Student: How can a nanobody grip a helical surface where acidic side chains sit among hydrophobic ones? That is the problem posed by this cytoplasmic protein from an unclassified Mesotoga.

Target: MERVTVTIEASMEGAVDSFLIRRHGDVESLKEAIVADDFERMGKIAEFMKNEGSCCGFDLISSLGAKLSFAASEKNRLAAEICVDILNWYMTRIRTEIFGEG

Starting nanobody: EVQLVESGGGLVQPGGSLRLSCAASGFSLSDYSTYWVRQAPGKGLEWVATIMAFSGHKYYVDSVKGRFTISRDNAKKSLYLQMNSLRAEDTAVYYCARAEYDEETLLSFLPDPLYRGQGTLVTVSS

Modelled complex:
């Protein structure tokens, strides 16, 4: 199983853990919205991820949020599902490495 | 190791039907979306159909909508393509493939997939 390594400062570990917990919740909410064909909900979650996802070195989350927001605004289900598919993969593969005081 | 093995190709008359099968190993169909691409003689690869891992939603290129059905059996680790009302332009080598993820391009379904089988030839001819 390949991993996606993100290096963070030791002082940021607690904030990053909280951030990732919230992003895992967002992925589950997006899965629910996809099954419900709820583009409005997809768009709201995606916009939040676009704006908040760059925190702590997770720029891919912000990038996927932007693409998903656009897909939702066009009601393009395939494009939206591709974004969520990649996001789900990313979230299950993240591994953090601590630098600084170990 | 990821392996995909296609079967079920053959010679069929226009209007006929074929069912392609794909045996998948080294991954779970619940974890990775899967799809079919085809390559007609002298042409590039064309995406045909996708089935999404978590939702099971199915997507098709316009030229096969209403004629082809993608399906899977997660327990048997198998992907299928039911092809009905076949036309001469459906003649191609058909490949099944697993989704690939690329952080830089954000693509799930590449035109030339790394995780694909050897292909199975479908010839539609009178």
């Amino acid at each position: 199983m390949e991993r996606v390594t993100v290096t963070i400062e030791a002082s940021m570990e607690g904030a990053v853990d909280s951030f990732l917990i919230r992003r895992h919740g967002d992925v589950e909410s997006l899965k629910e919205a996809i099954v419900a064909d709820d583009f409005e909900r997809m768009g709201k979650i995606a916009e939040f991820m676009k704006n908040e996802g760059s925190c702590c070195g997770f720029d891919l989350i912000s990038s996927l949020g932007a693409k998903l927001s656009f897909a939702a605004s066009e009601k393009n289900r395939l494009a939206a599902e591709i974004c969520v598919d990649i996001l789900n993969w990313y979230m299950t593969r993240i591994r953090t490495e601590i630098f600084g005081e170990g | 190791e990821v392996q995909l093995v296609e079967s079920g190709g053959g010679l069929v008359q226009p209007g006929g039907s074929l069912r392609l099968s794909c045996a998948a190993s080294g991954f779970s169909l619940s974890d990775y979306s899967t799809y079919w691409v085809r390559q007609a003689p002298g042409k590039g690869l064309e995406w045909v159909a996708t089935i999404m891992a978590f939702s099971g939603h199915k997507y098709y290129v316009d030229s096969v909508k209403g004629r082809f059905t993608i399906s899977r059996d997660n327990a048997k680790k198998s992907l299928y393509l039911q092809m009905n009302s076949l036309r001469a332009e459906d003649t191609a080598v058909y490949y099944c493939a697993r989704a690939e993820y690329d952080e830089e391009t954000l693509l799930s379904f590449l035109p030339d997939p790394l995780y694909r089988g050897q292909g199975t030839l479908v010839t539609v001819s009178s």

Tutor: Covering a carboxylate displaces water, so the binder should supply replacement hydrogen bonds while fitting the greasy surface nearby. Every structure and outcome here is a computed prediction, untested by experiment. Numbering is sequential along each chain, not an antibody scheme.

Student: What happens with the binder substitutions Met52Phe, Tyr59Ile, Leu106Tyr and Leu107Ile?

Tutor: They are predicted to diminish binding sharply. Tyr59 originally hydrogen-bonds to target Glu81, which isoleucine cannot do, and Leu106 rests against target Leu64, Lys67 and Ile86. The variant has no reliable placement, so the cause is uncertain.

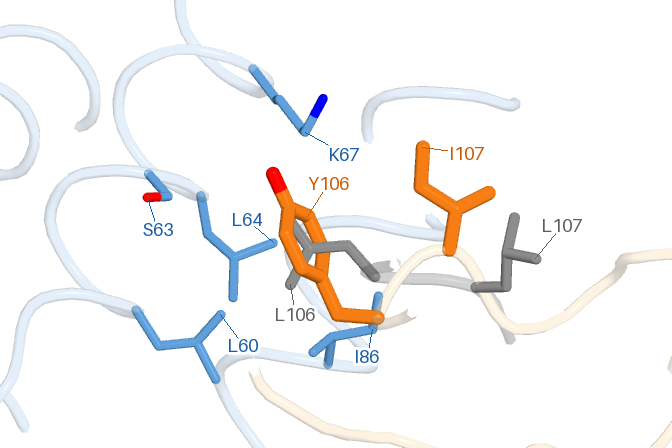
Leu106Tyr and Leu107Ile near target Leu64, Lys67 and Ile86, with old side chains gray, new ones orange and target residues blue. These views use one predicted model apiece and draw its polar contacts as dashes; the text goes by what most predictions agree on, which may be fewer bonds.

Student: And His57Lys with Tyr101His?

Tutor: That pair is computed to be unfavorable. His57 hydrogen-bonds to target Arg77 and Glu81, and Tyr101 to target Asp85. The new contacts are unclear, but lysine might repel the arginine, and histidine might fall short of the aspartate.

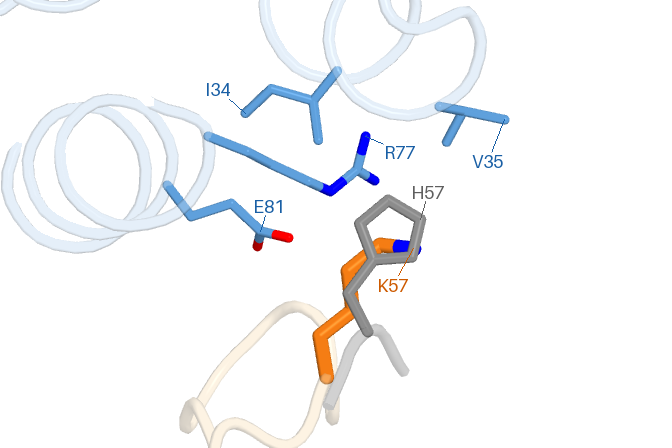
His57Lys beside target Arg77 and Glu81.

Student: What about Met52Tyr, Ser55Met, Tyr59Asp and Tyr101Gly?

Tutor: Predicted binding diminishes greatly, with no dependable pose. Hydroxyls serving target Glu81 and Asp85 disappear, and the new aspartate may repel Glu81.

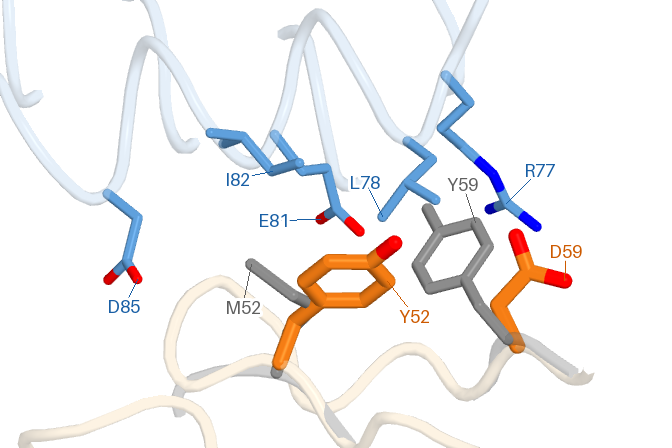
Met52Tyr and Tyr59Asp laid onto the earlier pose, near target Glu81 and Asp85.

Student: Just Tyr59Ile and Tyr101Asn?

Tutor: These are computed to be strongly unfavorable. Each tyrosine bonds to an acid while its ring covers neighbors, including target Leu78 for Tyr59 and target Ile86 and Trp89 for Tyr101. The replacements probably cannot do both jobs, though their placement is unresolved.

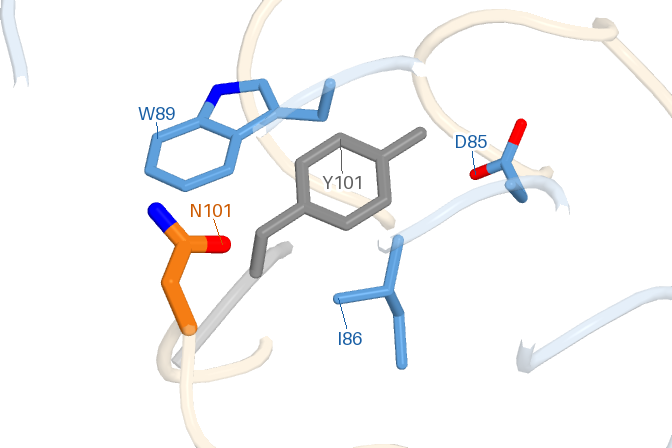
Tyr101Asn beside target Asp85, Ile86 and Trp89.

Student: How do Phe54Ile, Tyr59Ile, Leu106Val and Leu107Ser fare?

Tutor: They are predicted to diminish binding severely. No trustworthy complex emerges, but losing Tyr59's hydrogen bond while shrinking several hydrophobic side chains is a plausible cause.

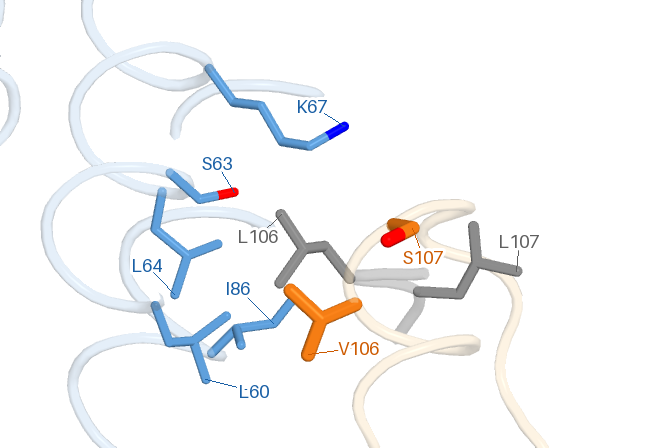
Leu106Val and Leu107Ser near target Leu64, Lys67 and Ile86.

Student: Met52His, Tyr59Glu, Glu103Tyr and Ser108Asp?

Tutor: The computed effect is very unfavorable. Met52 originally lies against target Glu81 and Asp85, and glutamate at binder position 59 would replace Glu81's donor with a like charge. Without a settled pose, repulsion remains a guess.

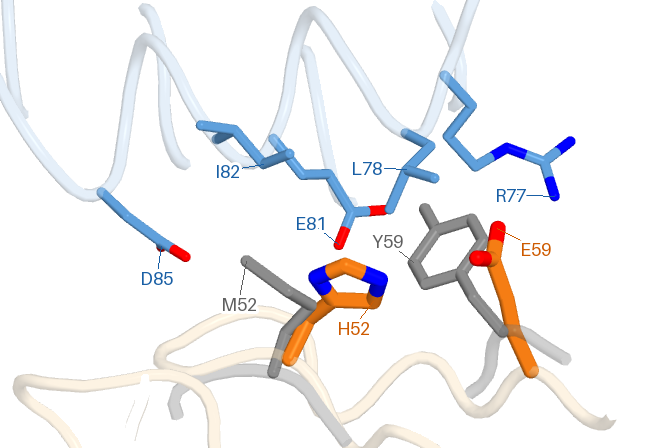
Tyr59Glu and Met52His near target Arg77, Glu81 and Asp85.

Student: What of Ser55Gly with Tyr101Asn?

Tutor: Binding is predicted to diminish steeply. The new arrangement is uncertain, but target Glu81 and Asp85 each lose a hydroxyl partner. The starting design remains the current lead.

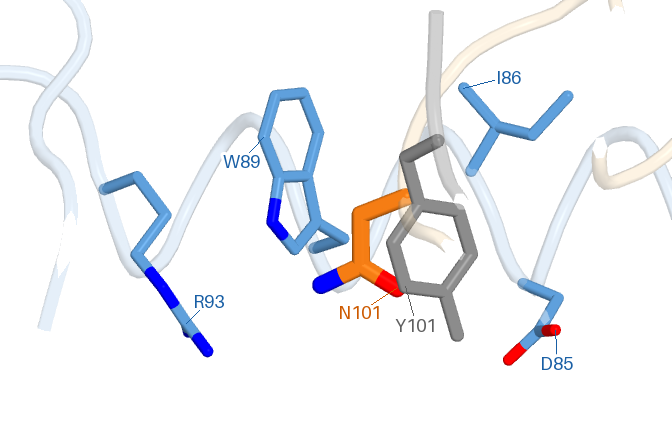
Tyr101Asn laid onto the earlier pose, near target Asp85 and Trp89.

Student: And Phe54Leu, Ser55Thr, His57Asn and Leu106Val?

Tutor: This round is predicted to boost binding and gives the current lead. Thr55 and Asn57 both keep hydrogen bonds to target Glu81, and threonine adds packing, which may help. Leu54 trades target Ile34 and Val84 for Asn88, while Val106 only grazes target Ile86. No single substitution can take the credit.

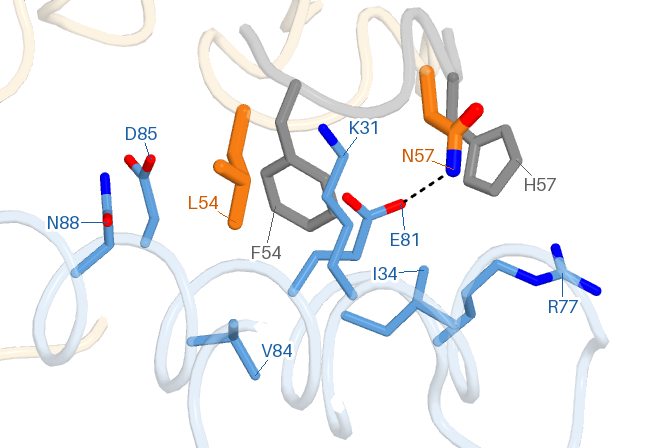
Phe54Leu and His57Asn near target Lys31, Glu81 and Asn88.

Student: From there, Tyr32Phe, Leu54Phe, Asn57Leu and Phe109Leu?

Tutor: Together they are computed to be highly unfavorable. Leu57 cannot hydrogen-bond to target Glu81, and binder residue 32 leaves target Trp89. Those losses seem likelier causes than Phe54 or Leu109, which keep their predecessors' partners.

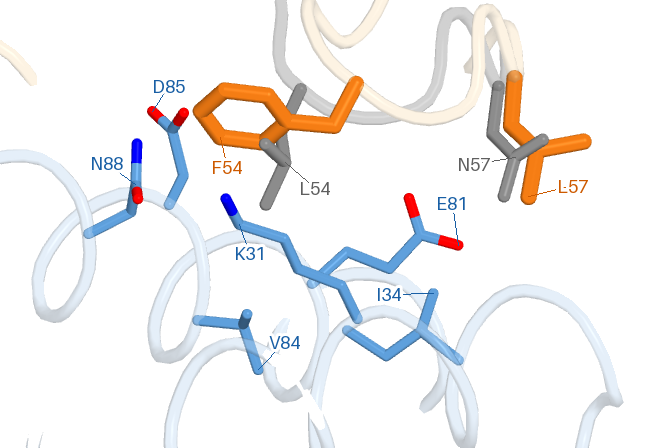
Leu54Phe and Asn57Leu near target Lys31, Glu81 and Asn88.

Student: What do Met52Arg, Thr55Arg, Tyr101Arg and Leu107Tyr do?

Tutor: They are predicted to diminish binding drastically, leaving no credible pose. Arginine complements acids in charge, but may be too long to reproduce the close fit around target Glu81 and Asp85.

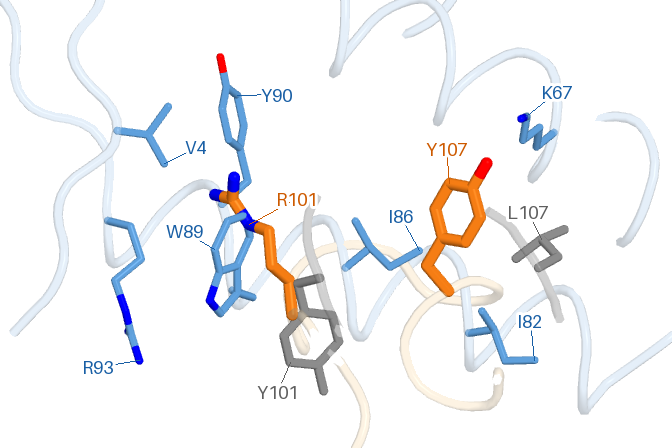
Tyr101Arg and Leu107Tyr laid onto the earlier pose, near target Ile82, Ile86 and Trp89.

Student: Tyr32Val, Leu54Asp, Thr55Ile and Tyr59Phe?

Tutor: That combination is computed to be deeply unfavorable. Its geometry is undetermined, but Ile55 and Phe59 lack the hydroxyls that bond to target Glu81, possibly leaving that charge poorly satisfied.

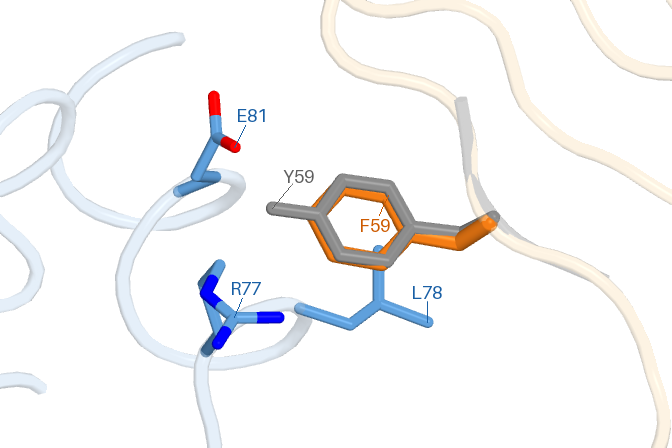
Tyr59Phe laid onto the earlier pose, beside target Arg77, Leu78 and Glu81.

Student: How about Thr34Leu with Leu107Trp?

Tutor: The pair is computed to be favorable, and both join the current lead. Leu107 touches target Ile82, whereas tryptophan spreads across target Ala79, Ile82 and Cys83. Broader hydrophobic cover may explain the gain, although Leu34, without lasting target contact, could act indirectly.

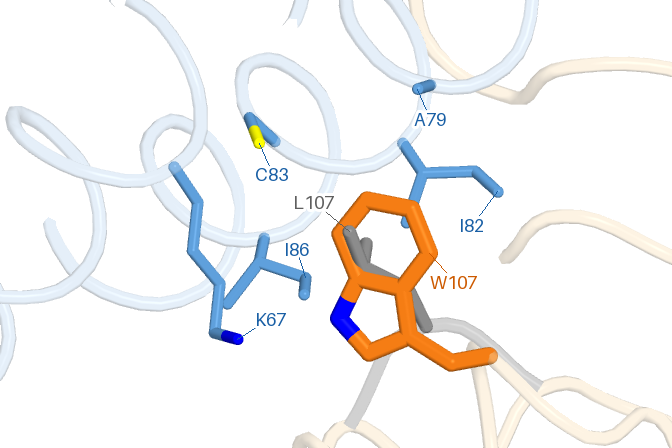
Leu107Trp beside target Ala79, Ile82 and Cys83.

Student: And Ala53Ser with Lys58Ile?

Tutor: These are predicted to diminish binding. Ala53's backbone hydrogen-bonds to target Asp85, which Ser53 merely brushes. The binder shifts, and its Asp31 loses a salt bridge to target Arg93. Binder position 58 has no stable contact either way.

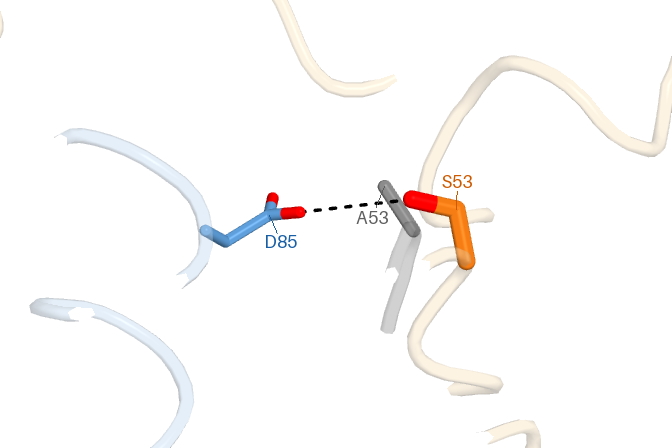
Ala53Ser beside target Asp85.

Student: What about Ala53Lys, Glu100Asp, Trp107Phe and Pro111Ile?

Tutor: The computed result is strongly unfavorable. The pose moves, again losing that backbone bond and salt bridge. Phe107 meets target Leu60 instead of the patch around Ile82, while binder positions 100 and 111 still make no lasting contact.

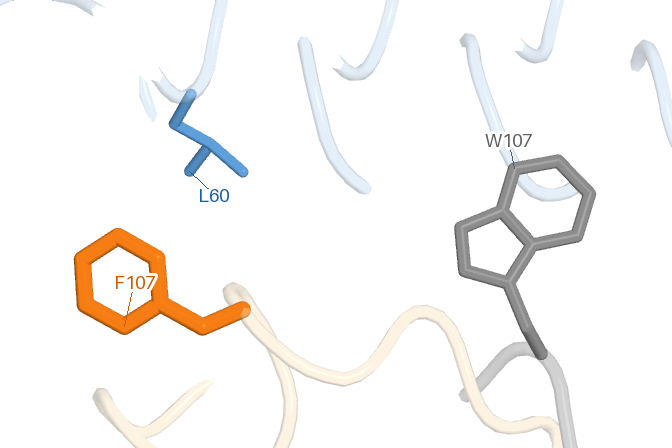
Trp107Phe near target Leu60, with the old binder laid onto the new pose.

Student: Asp102Thr, Ser108Asn, Leu110Asp and Asp112Pro?

Tutor: They are predicted to boost binding, and all enter the current lead. None of the old residues steadily touches the target, but Pro112 now rests on target Ile82 and Thr102 skims target Trp89. Elsewhere, binder Trp47 reaches target Leu78 and binder Leu54 gains a backbone hydrogen bond with target Lys31, though Asp31's salt bridge goes. Proline may help by shaping CDR3, the long binding loop.

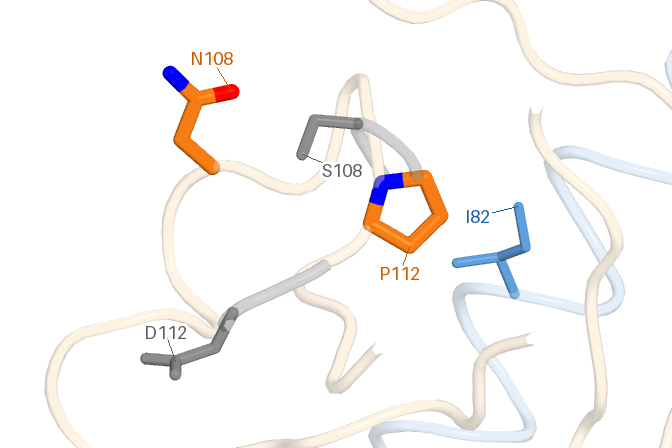
Asp112Pro and Ser108Asn with target Ile82, the old binder laid onto the new pose.

Student: How do Tyr35Gln, Thr55Val, Tyr101Arg and Glu103Tyr fare?

Tutor: Predicted binding diminishes sharply. Arg101 forms a salt bridge with target Asp85, but Val55 gives up the bond to target Glu81, and binder Phe109 leaves target Ile82 and Ile86. The new charge pair apparently cannot repay such losses.

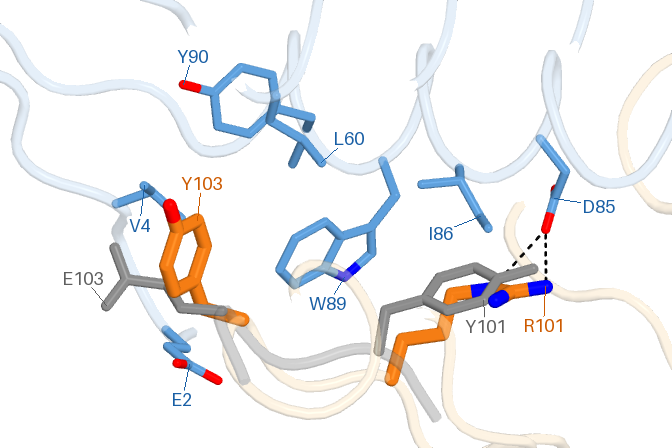
Tyr101Arg and Glu103Tyr near target Val4, Leu60, Asp85 and Trp89.

Student: And Leu54Gln, Tyr59Phe, Glu103Leu and Val106Phe?

Tutor: This round is computed to be unfavorable. Phe59 keeps tyrosine's packing without its bond to target Glu81, and Gln54 loses the backbone bond with target Lys31. The binder shifts, pulling Trp107 off target Asp59, Leu60 and Ser63, so the missing hydroxyl is only one suspect.

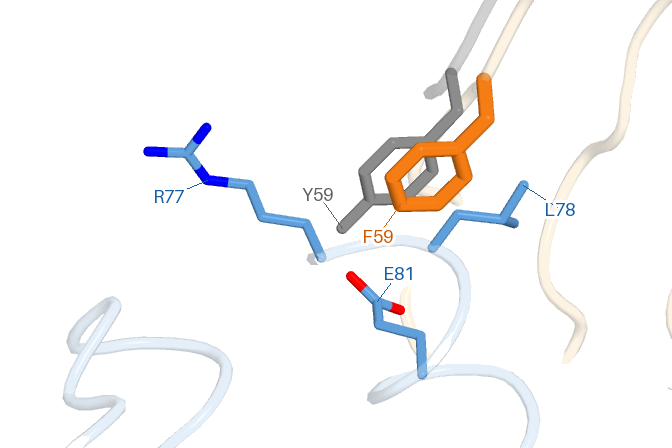
Tyr59Phe beside target Arg77, Leu78 and Glu81.

Student: What about Met52Arg, Leu54Lys, Thr55Arg and Tyr59Trp?

Tutor: They are predicted to diminish binding greatly. In a shifted pose, Lys54 and Arg55 find no steady partner, Trp59 moves to target Val35, and binder Asn57 releases target Glu81. Positive charge again seems a poor replacement for fit.

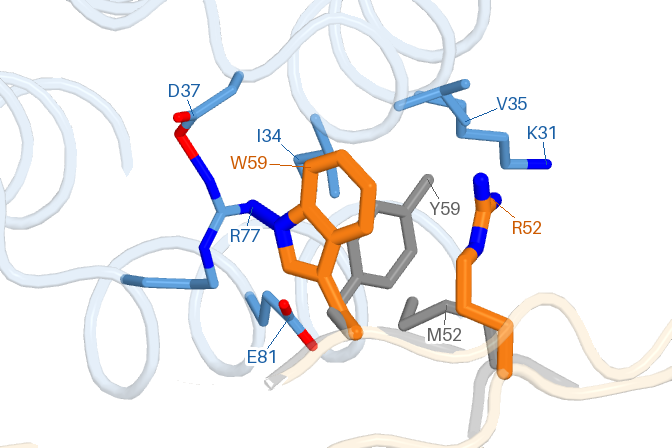
Tyr59Trp and Met52Arg with target Lys31, Val35 and Glu81, the old binder laid onto the new pose.

Student: Which design is best overall?

Tutor: The current lead, computed to be far more favorable than the start. It carries Thr34Leu, Phe54Leu, Ser55Thr, His57Asn, Asp102Thr, Leu106Val, Leu107Trp, Ser108Asn, Leu110Asp and Asp112Pro.

Its sequence: EVQLVESGGGLVQPGGSLRLSCAASGFSLSDYSLYWVRQAPGKGLEWVATIMALTGNKYYVDSVKGRFTISRDNAKKSLYLQMNSLRAEDTAVYYCARAEYTEETVWNFDPPPLYRGQGTLVTVSS

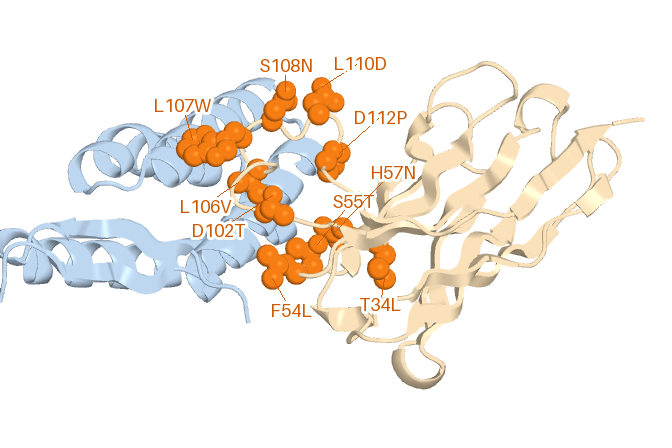
The final complex, with the target pale blue, the binder pale orange and side chains that differ from the start as orange spheres.

Student: So what does this target want from a binder?

Tutor: The predictions favor neutral hydrogen-bond donors around its acids: binder Thr55, Asn57 and Tyr59 for target Glu81, and binder Ser33 and Tyr101 for target Asp85, with binder Met52 lying across both acids.

They also favor hydrophobic cover alongside. Binder Val106, Trp107, Phe109 and Pro112 together cover target Leu60, Leu64, Ile82 and Ile86, while binder Trp47 and Leu54 meet target Leu78 and Val84, respectively.

They disfavor replacing Tyr59 or Tyr101, removing the donors at binder positions 55 and 57, disturbing Ala53, or crowding the acids with long positive side chains. Because the substitutions come in groups, each of these preferences remains an inference.